# Nanobody mutations against a molybdopterin synthase sulfur carrier subunit

The target is the molybdopterin synthase sulfur carrier subunit from Paenibacillus.

Target: MQLRIQLFAGLTEQIGASTIDVSITDRDTELTSAGLMRLLSQKYPQAASLLASSFVAVNQAYADQEQRIHEGDEIAVIPPVSGG

Starting nanobody binder, numbered sequentially: QVQLVESGGGVVQTGDSLMLSCTVSGHIFSDYIIGWFRQTPRKQREFVAAILWESGYPIYGNSVKGRFTVSRDNAKNMVYLRMNSLKPEDTAVYFCAVGLNPGYGVVPPDKYDYWGQGTQVTVSS

Predicted starting complex, target first:
């Protein structure tokens, strides 16, 4: 499964890109928003703290932790706003 | 400080469109999130939509996706909510709000630091 993920704010700085492509190769992947965030934290440990506080939007709709993710979904990971 | 004023509410018929405006006074930092919420007398505030100020990226609640559009005008410090195909269930007081430090999401109302006074939208059958 191939996913294209939009990144915003501090995540773009920490990860070094505004869009990333992620391949999910698990044989029996039932990927949720929470699962995606765990995979991203493993792949980008430099951003793990910020990712832990971030939320996911799927196809421009707010996604809770149990939201299922499918190939072709538009995915955005949005960190908390900085406090100035 | 940030202050918000909603306008554009009114009484409309089922199927009509209406556009709400939110004027934001003060400096809006690029990473602010501006949200729209609605409330009926017997219920908690319900998330409607949000927009990331810098990118213009919209986020919608599931009950309004496909019918409502959120947008912003950086030059005028305004956020808009265009509501199409209105239903009686959309009747509520609509609020705009700014999340300076929303923490862990855009949906919970307690993640928003500044709120407008609200504007009434009433959709007749």
């Amino acid at each position: 499964m191939q996913l294209r993920i939009q990144l915003f704010a501090g995540l773009t700085e920490q990860i070094g890109a505004s869009t990333i492509d992620v391949s999910i190769t698990d044989r029996d992947t039932e990927l949720t928003s929470a699962g995606l965030m765990r995979l991203l934290s493993q792949k980008y440990p430099q951003a793990a703290s910020l990712l832990a506080s971030s939320f996911v939007a799927v196809n421009q709709a707010y996604a809770d932790q149990e939201q299922r993710i499918h190939e072709g979904d538009e995915i955005a990971v949005i960190p908390p706003v900085s406090g100035g | 400080q940030v202050q918000l004023v909603e306008s554009g509410g009114g009484v409309v018929q089922t199927g009509d469109s209406l556009m709400l405006s939110c004027t934001v006074s003060g400096h809006i930092f690029s990473d602010y999130i501006i949200g729209w919420f609605r409330q009926t007398p017997r219920k908690q505030r319900e998330f409607v939509a949000a927009i990331l100020w810098e990118s213009g990226y919209p986020i919608y609640g599931n009950s309004v996706k496909g019918r409502f559009t959120v947008s912003r005008d950086n030059a005028k410090n305004m956020v808009y909510l265009r509501m199409n195909s209105l239903k009686p269930e959309d009747t509520a007081v609509y609020f705009c709000a700014v999340g300076l430090n929303p923490g862990y999401g855009v949906v919970p109302p307690d993640k928003y630091d500044y709120w407008g006074q609200g504007t009434q939208v009433t959709v007749s059958s």

Every structure and binding outcome here comes from computation rather than experiment.

## Tyrosine 57 to serine

Does mutating binder tyrosine 57 to serine help or harm binding?

Prediction: It harms binding greatly. In CDR2, Tyr57 rests against target Phe8, Gln60 and Ala76 and hydrogen-bonds to Glu74. The mutant cannot be placed confidently, probably because serine lacks the ring's surface and reach.

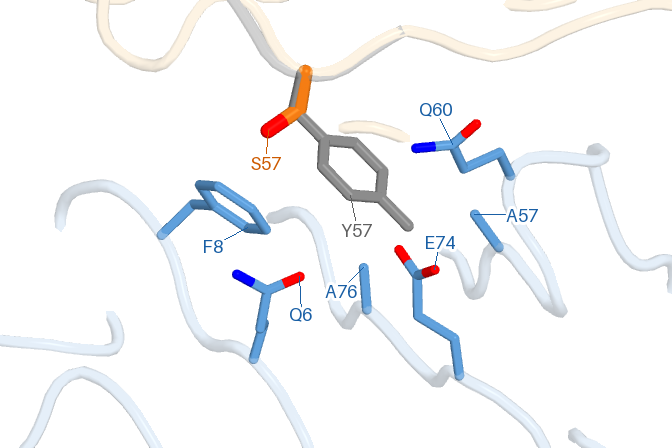
Tyrosine 57 to serine, laid onto the earlier pose near target Phe8, Gln60 and Glu74, with the old side chain gray, the new orange and target residues blue. These views use one predicted model apiece and draw its polar contacts as dashes; a bond that most other predictions lack is treated as absent in the text.

## Proline 102 to valine

How does binder proline 102 to valine affect binding?

Prediction: Neutral, with binding about unchanged. Either residue at this CDR3 position only grazes target Val81, so little seems at stake. The starting design remains the running best.

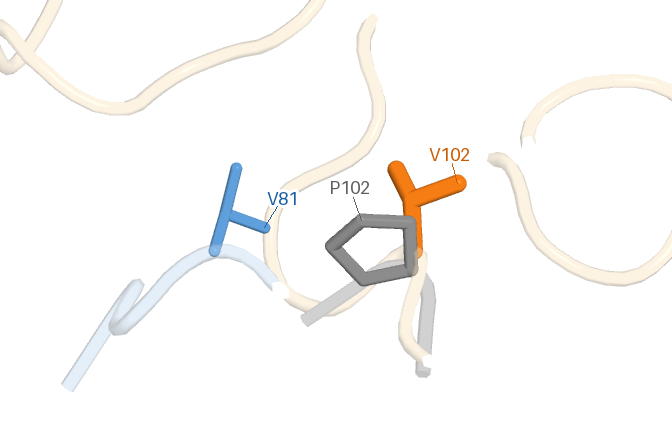
Proline 102 to valine, beside target Val81.

## Leucine 52 to tryptophan

Should binder leucine 52 to tryptophan be prioritized?

Prediction: No, binding falls sharply. Leu52 in CDR2 nestles against hydrophobic target Phe8 and Ile78. With tryptophan no reliable pose emerges, suggesting that its rings are too bulky here.

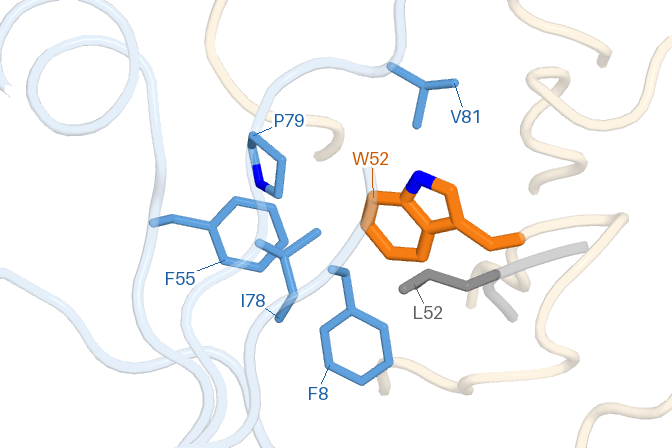
Leucine 52 to tryptophan, with target Phe8, Phe55 and Ile78.

## Aspartate 31 to glycine and leucine 100 to glycine

Do binder aspartate 31 to glycine and leucine 100 to glycine together help or harm?

Prediction: Neither, really. Asp31 in CDR1 contacts target Val81 and Ser82 and hydrogen-bonds to the Ser82 backbone, while Leu100 in CDR3 only brushes that tail. The glycines merely graze Val81, but binder Phe29 gains contact with target Gly84, perhaps compensating. Neither mutation is kept.

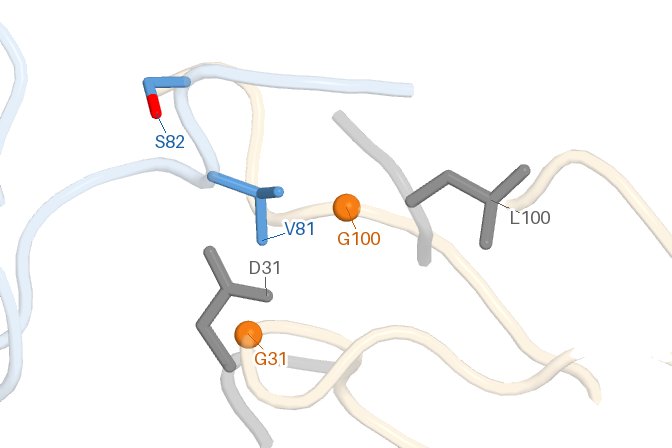
Aspartate 31 and leucine 100 to glycine, near target Val81 and Ser82.

## Tyrosine 104 to proline

What is the effect of binder tyrosine 104 to proline?

Prediction: Favourable, as binding improves. Both residues lie against Ser53 in a target helix, so the aromatic ring appears dispensable. Binder Tyr60 also gains packing against target Gln60. Proline may steady CDR3 by restricting its backbone, and this mutant becomes the running best.

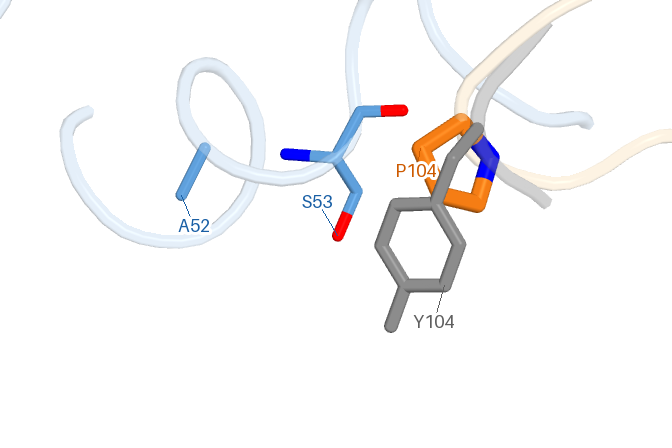
Tyrosine 104 to proline, beside target Ala52 and Ser53.

## Asparagine 101 to aspartate

Is binder asparagine 101 to aspartate worth prioritizing?

Prediction: No, binding falls. Asn101 in CDR3 skims target Val81, aspartate skims Pro80 as well, and binder Pro102 settles against Val81. These contacts do not explain the decline, though negative charge may be unwelcome beside this nonpolar stretch.

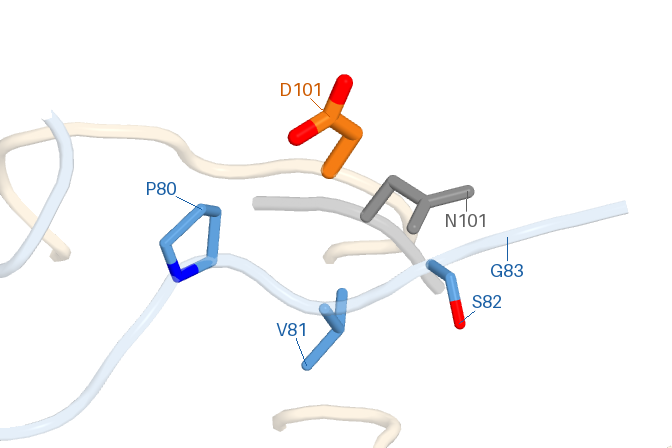
Asparagine 101 to aspartate, near target Pro80, Val81 and Ser82.

## Tyrosine 57 to phenylalanine and proline 58 to threonine

Does pairing binder tyrosine 57 to phenylalanine with proline 58 to threonine help or harm?

Prediction: It harms binding greatly, leaving no dependable pose. Phenylalanine lacks the hydroxyl that lets Tyr57 bond to target Glu74. Threonine replaces a rigid ring that sits against target Gln60. Either loss could unsettle CDR2, and this mutant cannot separate them.

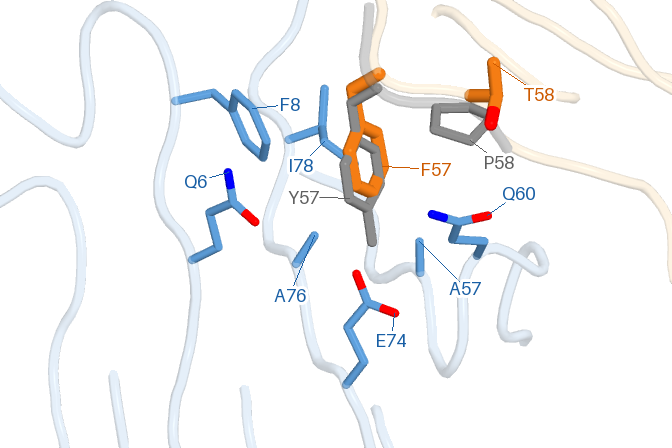
Tyrosine 57 to phenylalanine and proline 58 to threonine, with target Phe8, Gln60 and Glu74.

## Tyrosine 112 to tryptophan

How would you characterise binder tyrosine 112 to tryptophan?

Prediction: Favourable, with stronger binding. Neither residue keeps steady contact with the target, so the benefit is presumably indirect, perhaps through support of CDR3. Binder Tyr32 gains packing on target Val81, and binder Tyr57 trades packing on target Ile78 for Glu74. Trp112 joins Pro104 in the running best.

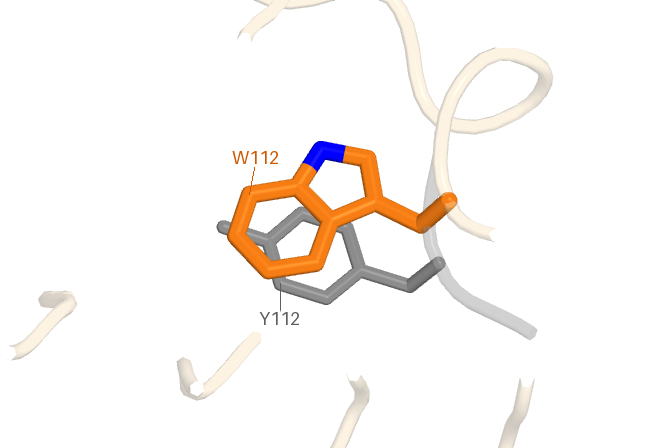
Tyrosine 112 to tryptophan, with no target residue near enough to draw.

## Leucine 52 to lysine and valine 106 to isoleucine

Should a mutant with binder leucine 52 to lysine and valine 106 to isoleucine take priority?

Prediction: No, binding drops steeply, and no convincing pose is found. Lysine brings charge to where Leu52 meets target Phe8 and Ile78, while isoleucine enlarges a CDR3 residue that lightly touches target Tyr62. Burying a charge is the likelier problem, but neither mutation is tested alone.

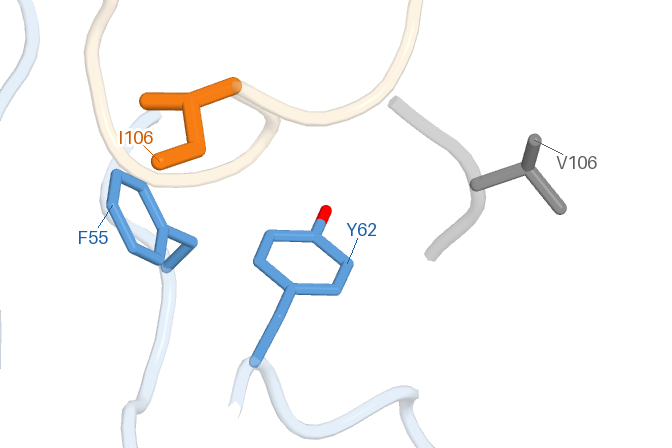
Valine 106 to isoleucine, laid onto the earlier pose beside target Phe55 and Tyr62.

## Glycine 99 to arginine and glycine 103 to glutamate

Do binder glycine 99 to arginine and glycine 103 to glutamate help or harm?

Prediction: Together they harm binding. These CDR3 contacts stay faint, with position 99 near target Val81 and position 103 shifting from Ser53 and Phe55 to Ser53 and Pro80. Binder Pro102 gains target Pro80, but binder Asp31 and Tyr32 lose their respective holds on target Ser82 and Val81. Large charged residues may reshape the loop and disturb CDR1.

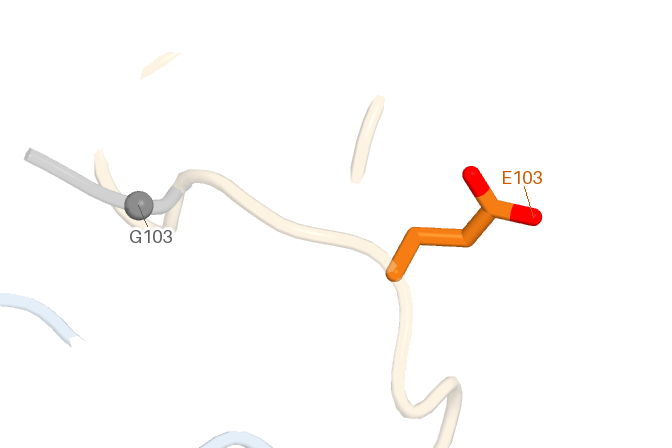
Glycine 103 to glutamate, with the old binder laid onto the new pose and no target residue near enough to draw.

## Isoleucine 33 to tryptophan

What does binder isoleucine 33 to tryptophan do to binding?

Prediction: Strongly unfavourable. Ile33 in CDR1 rests on target Val81, whereas tryptophan reaches Phe55 and Ile78 instead. Binder Tyr57 regains target Ile78, but binder Leu52 loses it. Binder Tyr32 leaves target Val81, and binder Asp31 loses its bond to the target's Ser82 backbone. The bulky ring seems to displace useful neighbours.

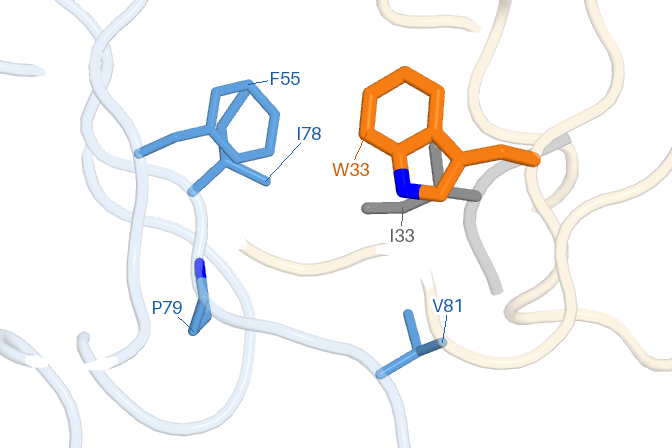
Isoleucine 33 to tryptophan, among target Phe55, Ile78 and Val81.

## Proline 58 to aspartate

Does binder proline 58 to aspartate deserve priority?

Prediction: No, binding falls sharply. Aspartate replaces proline's packing on target Gln60 with backbone and side-chain hydrogen bonds, and binder Ile59 gains target Ala61. However, binder Tyr57 loses its bond and packing with target Glu74, and binder Tyr60 stops packing on target Gln60. Proline may hold these neighbours in position.

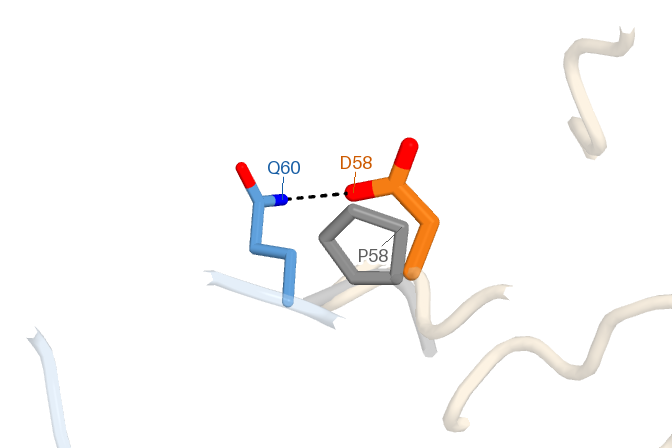
Proline 58 to aspartate, beside target Gln60.

## Proline 58 to serine

Does binder proline 58 to serine help or harm?

Prediction: It harms binding, though less than aspartate. Serine likewise bonds to target Gln60, and binder Ile59 gains target Ala61. The same packing by binder Tyr57 and Tyr60 disappears, but the hydrogen bond to target Glu74 survives, which may explain the smaller cost.

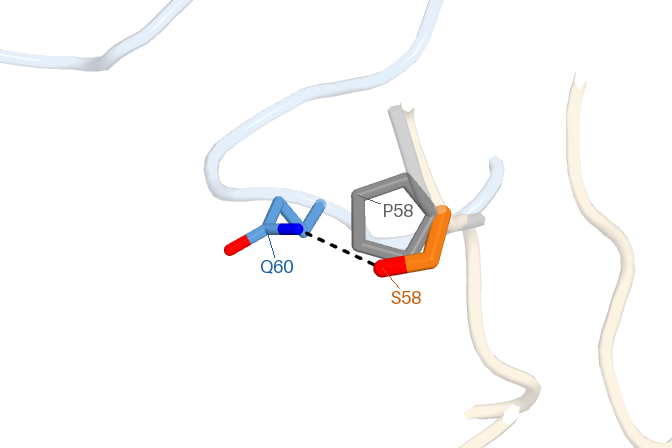
Proline 58 to serine, beside target Gln60.

## Isoleucine 59 to valine and asparagine 101 to lysine

What is the combined effect of binder isoleucine 59 to valine and asparagine 101 to lysine?

Prediction: Favourable, as binding improves. The shorter valine in CDR2 keeps target Phe55, Ala57 and Tyr62 but gives up Ile78, which binder Tyr57 now contacts. Lysine only brushes target Pro80, where asparagine also brushes Val81. Better fit or added positive charge could be responsible, so neither mutation alone earns the credit. Both enter the running best.

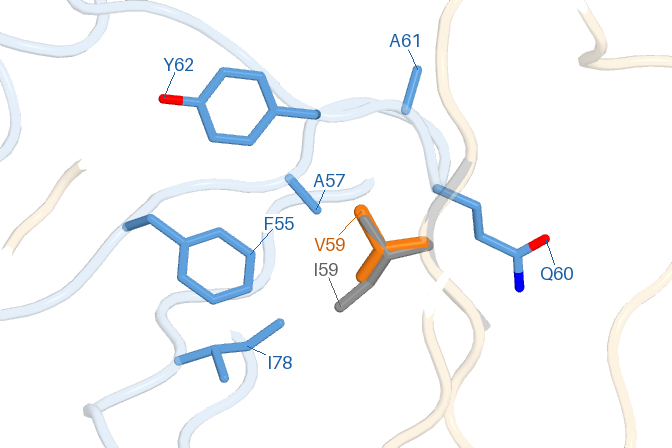
Isoleucine 59 to valine, with target Phe55, Ala57, Tyr62 and Ile78.

## Isoleucine 33 to leucine

Should binder isoleucine 33 to leucine be prioritized?

Prediction: No, binding falls. Like tryptophan, leucine abandons target Val81 for Phe55, and binder Asp31 and Tyr32 lose their holds on target Ser82 and Val81. Binder Leu100 gains a backbone bond to target Ser82, and binder Pro104 packs against target Ser53 and Ser54, apparently without compensating. Leucine matches isoleucine in size, so shape seems to matter too.

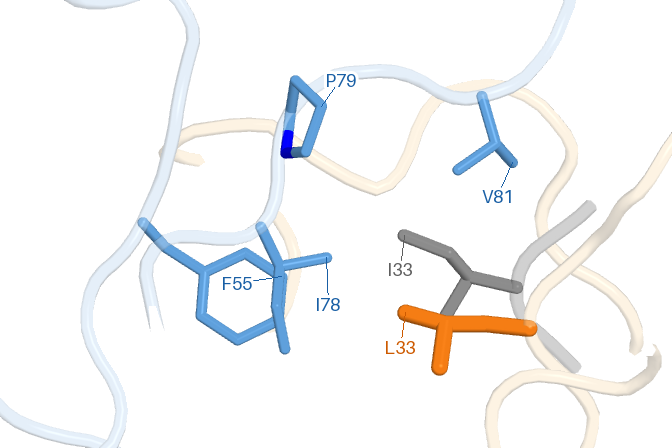
Isoleucine 33 to leucine, among target Phe55, Ile78 and Val81.

## Proline 58 to leucine

Does binder proline 58 to leucine help or harm?

Prediction: It harms binding greatly. Leucine only grazes target Gln60, where proline sits snugly. Binder Tyr57 gains target Ala57 and binder Pro104 gains target Ser53 and Ser54, but CDR1 again loses its Ser82 bonds and the Tyr32 contact with target Val81. Polar and nonpolar replacements both fare worse, pointing to proline's shape and rigidity.

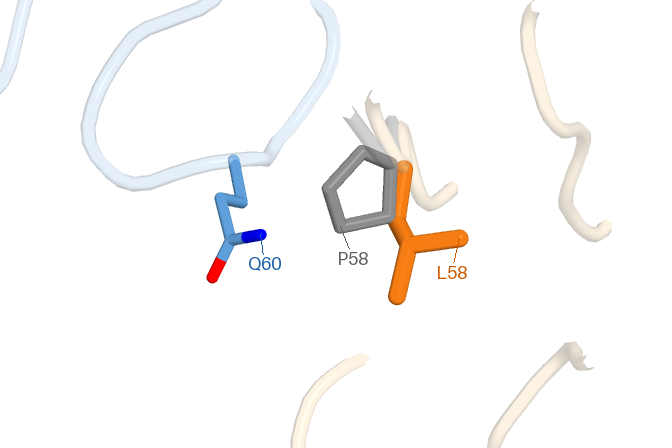
Proline 58 to leucine, beside target Gln60.

## Tyrosine 57 to histidine and leucine 100 to isoleucine

How do binder tyrosine 57 to histidine and leucine 100 to isoleucine affect binding?

Prediction: Strongly unfavourable. Histidine keeps target Phe8 and Ala76 but loses Gln60, Ile78 and Glu74, including the hydrogen bond. Ile100, like leucine, only skims the target's tail. Binder Lys65 and Pro104 gain packing on target Asn59 and Ser53, while binder Asp31 and Tyr32 lose the same holds as before. The shorter ring is the likelier cause, though it is not isolated.

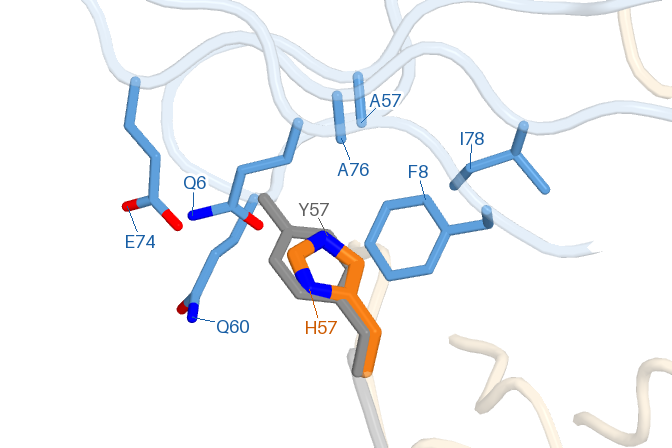
Tyrosine 57 to histidine, with target Phe8, Gln60, Glu74, Ala76 and Ile78.

## The overall best and what the predictions favor

The best design combines isoleucine 59 to valine, asparagine 101 to lysine, tyrosine 104 to proline and tyrosine 112 to tryptophan. It is predicted to bind far better than the start, with a confidently modelled interface.

Final binder: QVQLVESGGGVVQTGDSLMLSCTVSGHIFSDYIIGWFRQTPRKQREFVAAILWESGYPVYGNSVKGRFTVSRDNAKNMVYLRMNSLKPEDTAVYFCAVGLKPGPGVVPPDKWDYWGQGTQVTVSS

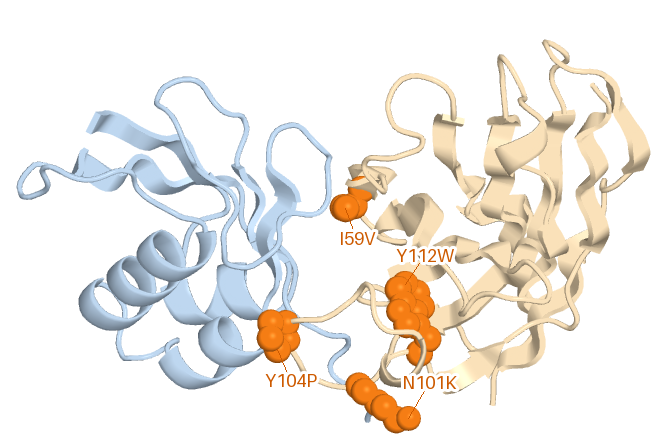
The final complex, with the target pale blue, the binder pale orange and side chains that differ from the start as orange spheres.

The predictions favor a conserved CDR2. Position 52 suits a medium hydrophobic residue against target Phe8 and Ile78. Position 57 suits tyrosine, whose ring covers the target around Phe8 while its hydroxyl reaches Glu74. Position 58 suits proline against target Gln60, and position 59 a branched hydrophobic residue against target Phe55, Ala57 and Tyr62. Alongside, binder Tyr60 pairs its backbone with target Gln60 and Tyr62, and binder Lys65 bonds to the backbone of target Asn59.

In CDR1 they favor Ile33, with Tyr32, against target Val81. Binder Asp31 bonds to target Ser82, though its removal is tolerated in one paired mutant. In CDR3, nonpolar Val106 and Val107 cover target Tyr62, with Val106 also meeting Phe55, while Pro104 and Trp112 probably help indirectly.

The predictions argue against replacing binder Ile33, Leu52, Tyr57 or Pro58, against aspartate at 101, and against arginine at 99 paired with glutamate at 103. New contacts seem to be a poor bargain when they disturb the existing fit around target Glu74 and Val81.